Tuning a minibinder against a bacterial transglycosylase domain

The surface covered by the binder was a mostly helical patch of a bacterial transglycosylase SLT domain-containing protein, where aromatic and aliphatic side chains lay among a few charged ones. The binder was a 65-residue helical minibinder. All complexes described here were modeled, and all binding outcomes were predicted from those models rather than measured.

Target sequence: MTLLLLVSNIAFAAPNYQEISLANRYELRQSLTSEALPISSFDSATKAVEWISYQSRNLRNKIPNESLRREWLRMVHYESTRFNLDPDLVLALIEVESGFNRFAISGVGASGLMQVMPFWKDLIGDTRDSLFDVRTNLRYGCIILKHYLEIEGQNIARGLARYNGSLGQDAYPKMVLAVWHAKYRYTGNAF

Starting binder sequence: MARRPRTPIERKMVAWFARILRERMGVEPTPEQLDRLVDDMYAAGVGSPSPENVERFWRRMQAER

A model of the two together, with the target as the first chain:
Amino acid sequence: MTLLLLVSNIAFAAPNYQEISLANRYELRQSLTSEALPISSFDSATKAVEWISYQSRNLRNKIPNESLRREWLRMVHYESTRFNLDPDLVLALIEVESGFNRFAISGVGASGLMQVMPFWKDLIGDTRDSLFDVRTNLRYGCIILKHYLEIEGQNIARGLARYNGSLGQDAYPKMVLAVWHAKYRYTGNAF
Amino acid sequence: MARRPRTPIERKMVAWFARILRERMGVEPTPEQLDRLVDDMYAAGVGSPSPENVERFWRRMQAER
């Protein structure tokens, strides 16, 4: 099978796909059929390819390894959607919180991609969990964000402020929402 | 104004607050004190139910007599 044959069979769907090489698109489809993570959080394999391709361009510099970048995007999409969160918003939050550094630690102990405080393991989880494990950190962060959104009646800005501990201030919510709007908002798979 | 039911995490927080008060302060809070503590902490907007925040808001509640 040649890369040229794959290009001729791929419909041009959205402007976001113009930068995606034929080899990358083929490998992405293969990874979605692997046992790494279920694709049940996407409506279809086509929707998965479109979203991952779009977001992969946004993360190329932060996560240069393509296979790792695709794996993390599948994890973010899966963990976000199972908690009824917009995965694009979660990507924006991760950028603001850690810049996609899985080993980030704040001066007060907030850890990993979503900067989860360790006491959350004792409160809602398992103290043996590692907050530096990507999928585990995403699970805790998404549960916590969902909780704060519920408290605020789905007001995104106020939920984000609570996530950061800055309710009544707008700097953090504005920063996350600006990153979301400017970079991660994907209209092809948005709600 | 009808109060929204507590979320599953909010219910875990009540148990968490009681545990922190027992372990760190030697206090056995009443259910009414726990409900007030949760409400006061969320109204203040601190956002984090850390052990330090639970202790801080409990002390504040006791000082407001």
């Amino acid at each position: 099978m040649t890369l040229l044959l794959l290009v001729s069979n791929i419909a041009f769907a959205a402007p976001n796909y113009q930068e995606i090489s034929l080899a990358n698109r083929y490998e992405l489809r293969q990874s979605l059929t692997s046992e790494a993570l279920p694709i049940s959080s996407f409506d279809s394999a086509t929707k998965a390819v479109e979203w991952i391709s779009y977001q992969s361009r946004n993360l190329r510099n932060k996560i240069p390894n393509e296979s790792l970048r695709r794996e993390w995007l599948r994890m973010v999409h899966y963990e976000s959607t199972r908690f009824n969160l917009d995965p694009d918003l979660v990507l924006a939050l991760i950028e603001v919180e850690s810049g996609f550094n899985r080993f980030a630690i704040s001066g007060v102990g907030a850890s990993g991609l979503m900067q989860v405080m360790p006491f959350w393991k004792d409160l809602i989880g398992d103290t043996r969990d590692s907050l530096f494990d990507v999928r585990t950190n995403l699970r805790y962060g998404c549960i916590i964000l969902k909780h704060y959104l519920e408290i605020e009646g789905q007001n995104i800005a106020r939920g984000l402020a609570r996530y950061n501990g800055s309710l009544g201030q707008d700097a953090y919510p504005k920063m996350v929402l600006a990153v979301w709007h400017a970079k991660y908002r994907y209209t092809g798979n948005a709600f | 104004m009808a109060r929204r039911p507590r979320t599953p995490i909010e219910r875990k927080m009540v148990a968490w607050f009681a545990r922190i008060l027992r372990e760190r302060m030697g206090v056995e809070p009443t259910p009414e004190q726990l409900d007030r503590l949760v409400d006061d902490m969320y109204a203040a907007g601190v956002g984090s139910p850390s052990p330090e925040n639970v202790e801080r808001f409990w002390r504040r509640m006791q000082a407001e007599r």

At the start, the binder's first helix lay across target residues F119, W120, D122, L123, I124, I143 and H147. Its second helix reached H147, I151 and R162 of the target, and the following loop rested on F119. Each mutant carried one mutation in the binder and was compared with the working design, meaning the best design up to that point.

1. R11→K exchanged one positive side chain for another in the first helix, where the arginine had no steady contact with the target. As a result, predicted affinity was neither appreciably gained nor lost. The lysine made no steady contact either, although the binder shifted its pose. A conservative swap away from the interface probably had little to disturb, and the working design stayed as it was.

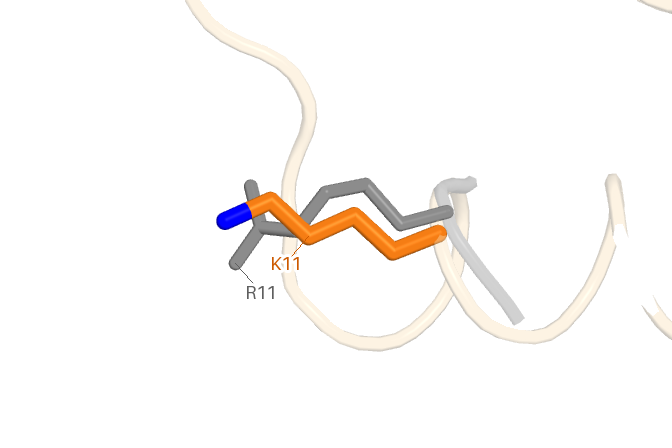
R11→K, with the old side chain in gray and the new one in orange; target residues, blue in these close-ups, were too distant to be drawn here. Here and below, any dashes link polar atoms that lie close in one sampled model; only those that persist from model to model count as bonds in the text.

2. A15→P replaced another first-helix residue that lacked steady target contact. Computed affinity following this mutation increased, and the mutant became the working design. The proline itself stayed off the target, but binder T7 and Y42 now packed against target H147, and binder I9 against target W120, while binder M13 drew back from both. Proline restricts the backbone and often bends a helix, so it may have reseated the neighboring side chains.

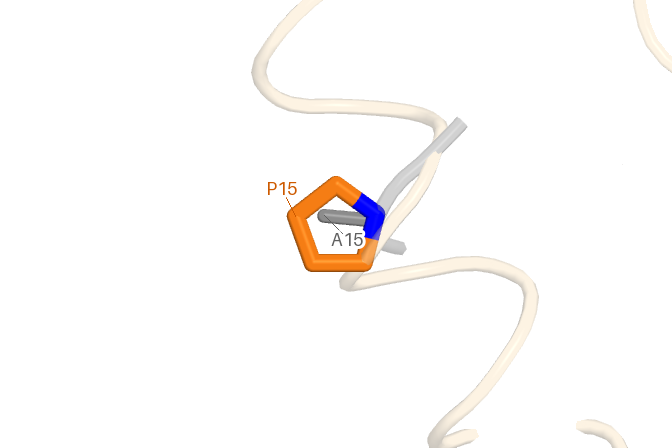
A15→P, with no target residue near enough to be drawn.

3. I9→F put an aromatic ring where the first-helix isoleucine had nestled among target W120, I124, I143 and H147. With this mutation engineered in, the target was predicted to find the binder a far looser partner, and it was not kept. The phenylalanine touched the same residues, but binder T7 lost its hydrogen bond and packing with target H147, and binder Y42 lost contact with target Y148. The ring was probably too bulky to sit there without displacing its neighbors.

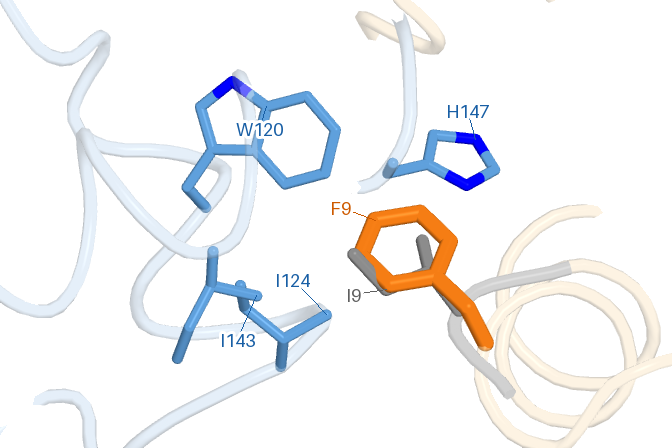
I9→F beside target W120, I124, I143 and H147.

4. R4→H altered the loop before the first helix, where the arginine had lain against target I151. In silico, affinity declined sharply relative to the working design, which was retained. The mutant could not be placed reliably on the target, so its contacts offered no explanation. Possibly the shorter, mostly neutral histidine lacked the reach or charge of arginine.

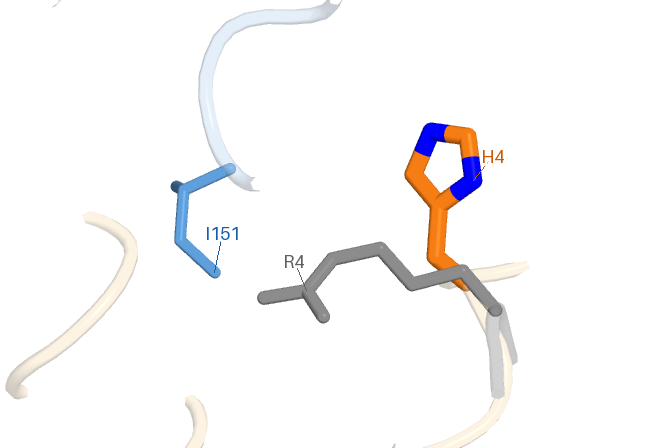
R4→H, overlaid on the earlier design's pose, near target I151.

5. M13→W enlarged a first-helix residue that by then only grazed target H147. The change seemed to hurt predicted binding badly and was discarded. No trustworthy arrangement of the complex emerged. One plausible reading was that a rigid indole could not adapt to the space occupied by a flexible methionine.

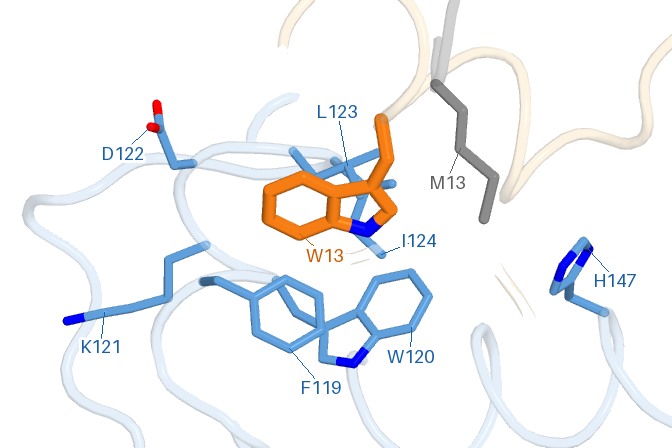
M13→W, overlaid on the earlier design's pose, with target F119, W120, K121, D122, L123, I124 and H147.

6. K12→F replaced a first-helix lysine that had rested on target I124. Set against the working design, this mutant was a much weaker binder in the models and was dropped. The phenylalanine kept I124 and also reached target L28 and L123, but the pose shifted. The extra hydrophobic contact may have come at the price of a poorer overall fit.

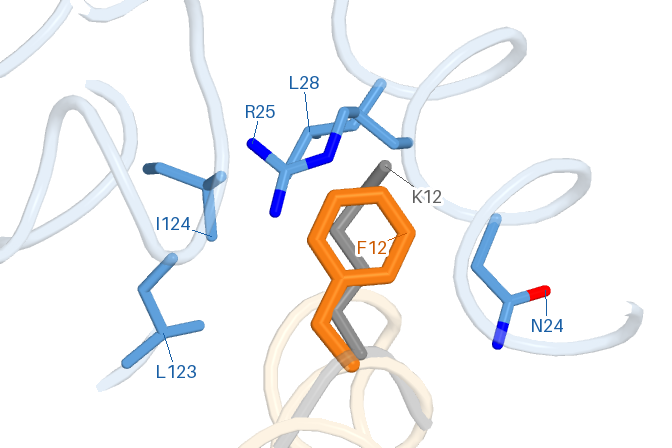
K12→F, with the old binder overlaid on the new pose, near target N24, R25, L28, L123 and I124.

7. M13→V put a short, branched side chain in place of the methionine that brushed target H147. As a result, much of the predicted affinity was lost, and methionine stayed. Again the complex could not be modeled with confidence. Since both a larger and a smaller residue fared badly, this position probably depended on the slender, flexible shape of methionine more than its faint contact suggested.

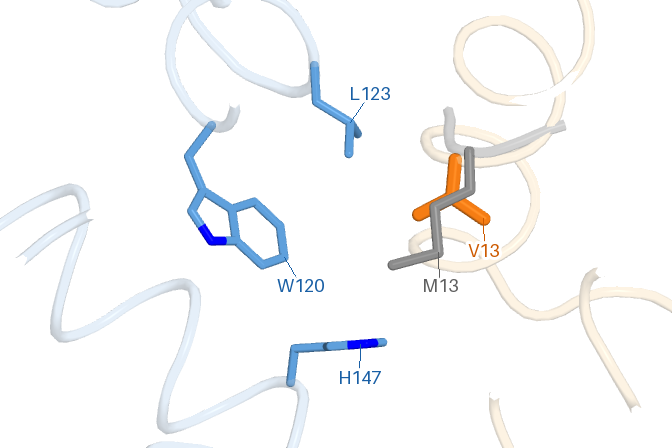
M13→V, overlaid on the earlier design's pose, with target W120, L123 and H147.

8. G47→L added a side chain in the loop after the second helix, where the glycine had made a backbone hydrogen bond to target Y148. Modeled affinity decreased relative to the working design, so the mutation was not adopted. The leucine only skimmed target G165. The hydrogen bond disappeared, as did a salt bridge between binder R19 and target D122. A bulky residue here may have disturbed how the binder sat farther along the interface.

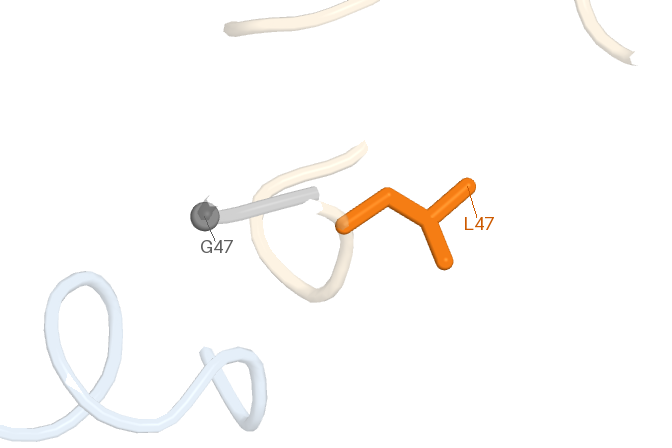
G47→L, with the old binder overlaid on the new pose and no target residue in drawing range.

9. Y42→D introduced an acid in the second helix. The tyrosine had packed against target H147, Y148 and I151, with a hydrogen bond to H147 and a backbone hydrogen bond to R162. The target was predicted to find this mutant a tighter partner, and it became the working design. The aspartate gave up the ring's contacts but kept the backbone bond and formed a salt bridge with R162, while binder E10 settled against target I151. Pairing with the arginine's positive charge apparently outweighed the lost packing.

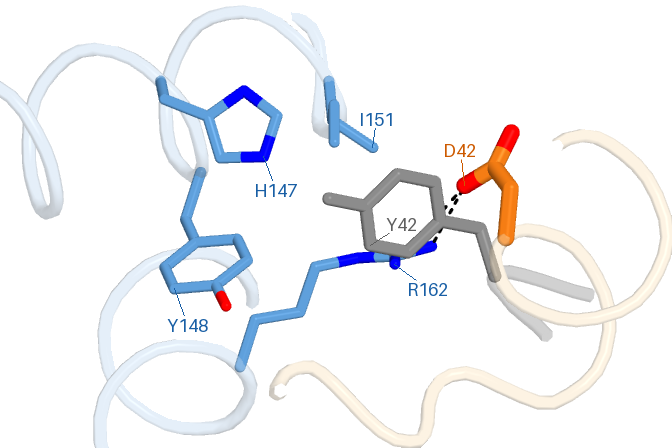
Y42→D among target H147, Y148, I151 and R162.

10. R11→K was tried again, now alongside P15 and D42, with the arginine still making no steady target contact. In silico, affinity was about on par with the working design, which was left unchanged. The lysine also stayed clear of the target, suggesting that either basic residue would serve.

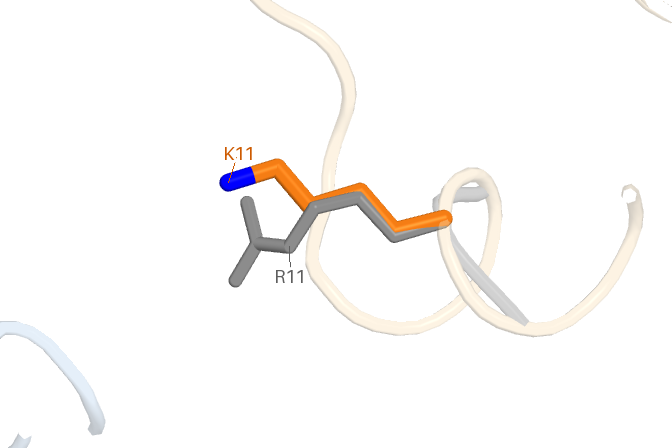
R11→K in the later background, with no target residue close enough to be drawn.

11. I20→Q made a hydrophobic first-helix position polar; the isoleucine had no lasting contact with the target. The change seemed to do almost nothing to predicted binding and was not carried forward. The glutamine just reached target D122, probably too lightly to matter.

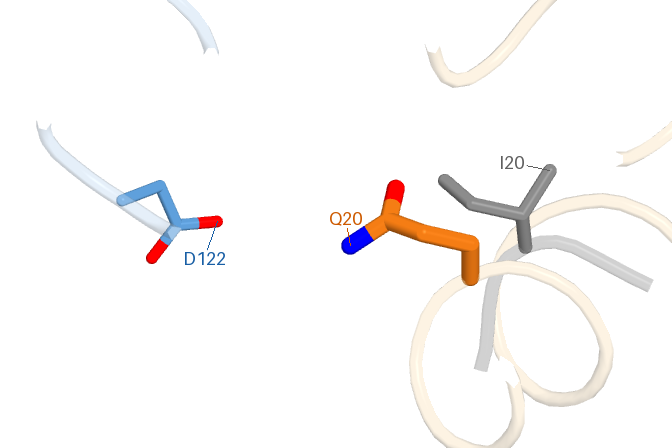
I20→Q near target D122.

12. S48→Q lengthened a polar loop residue that had leaned on target F119. Set against the working design, the mutant was a stronger binder by prediction and took its place. The glutamine kept F119, added packing against target M117 and formed a hydrogen bond to target W120. Elsewhere, binder M13 gained contact with target L123 as binder P49 lost it. The longer side chain likely helped by lying along the hydrophobic surface while bringing its amide to a polar partner.

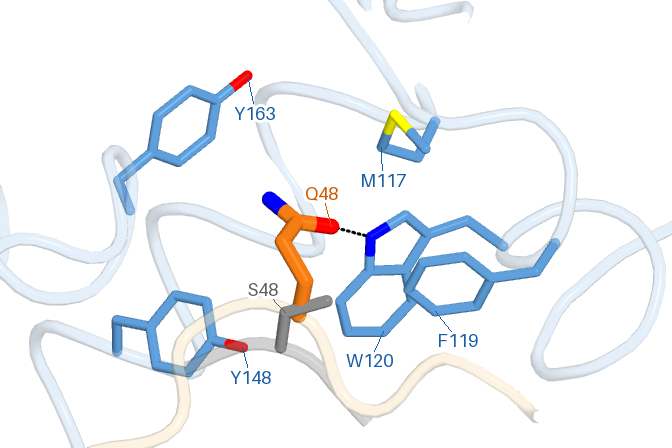
S48→Q with target M117, F119, W120, Y148 and Y163.

13. W16→N removed a large first-helix ring that had packed against target F119, D122 and L123 and formed a hydrogen bond to D122. As a result, computed affinity fell steeply, and the tryptophan was retained. The mutant found no dependable pose. Asparagine can form hydrogen bonds but offers little nonpolar surface, so the broad indole was probably an anchor.

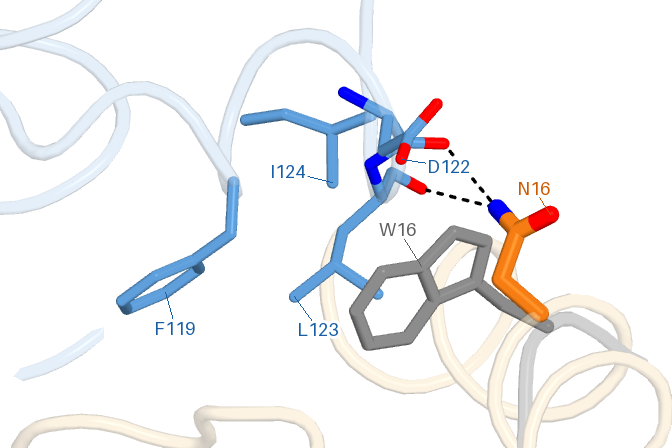
W16→N with target F119, D122, L123 and I124.

14. G47→A added just a methyl group to the loop glycine whose backbone bonded to target Y148. Predicted affinity following this mutation was roughly maintained, and the working design kept its glycine. The alanine had no steady target contact. Because the hydrogen bond vanished here without evident cost, the earlier decline with leucine more likely reflected bulk than the loss of that bond.

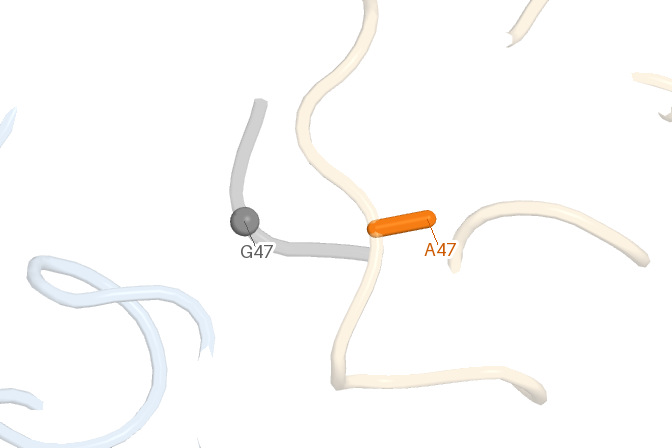
G47→A, with the old binder overlaid on the new pose and no target residue near enough to be shown.

15. S50→R placed a long, positive side chain where a loop serine had touched target F119. The target was predicted to find this mutant a much looser partner, and it was set aside. The arginine still touched F119, but binder Q48 traded its hydrogen bond to target W120 for one to the backbone of target Y163. The large residue may have pushed the loop out of a favorable arrangement.

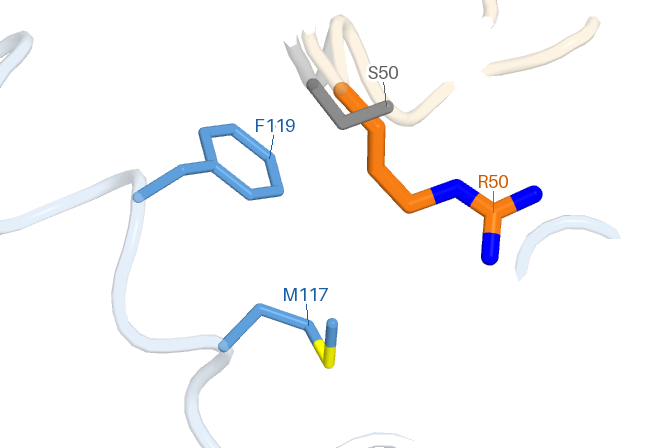
S50→R beside target M117 and F119.

The best design overall carried A15→P, Y42→D and S48→Q. Its predicted binding was far better than that of the starting design, and its interface was modeled with confidence.

Final binder sequence: MARRPRTPIERKMVPWFARILRERMGVEPTPEQLDRLVDDMDAAGVGQPSPENVERFWRRMQAER

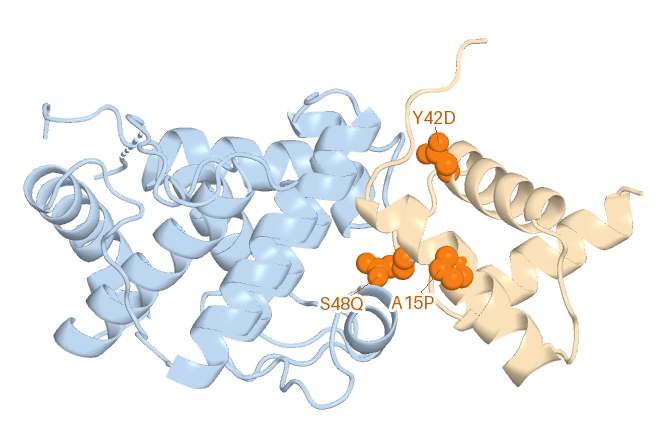
The final complex, with the target in pale blue, the binder in pale orange and the side chains that differ from the start as orange spheres.

For this target, the predictions favored close-fitting nonpolar contacts supported by well-placed polar groups. On the binder's first helix, that meant a compact isoleucine at 9 against target W120, I124, I143 and H147, a flexible methionine at 13 beside target L123, and a broad tryptophan at 16 over target F119, D122 and L123. Proline was preferred to alanine at binder position 15, apparently through an indirect effect. Farther along the binder, the models favored an acid at 42 to pair with target R162, glutamine at 48 to reach target M117 and W120, and small residues at 47 and 50.

Binder R4 and K12, against target I151 and I124 respectively, were best left in place, whereas positions 11 and 20 tolerated the substitutions tried. The predictions argued against larger aromatic residues at binder positions 9, 12 and 13, shorter replacements at 4, 13 and 16, and bulky side chains at 47 and 50.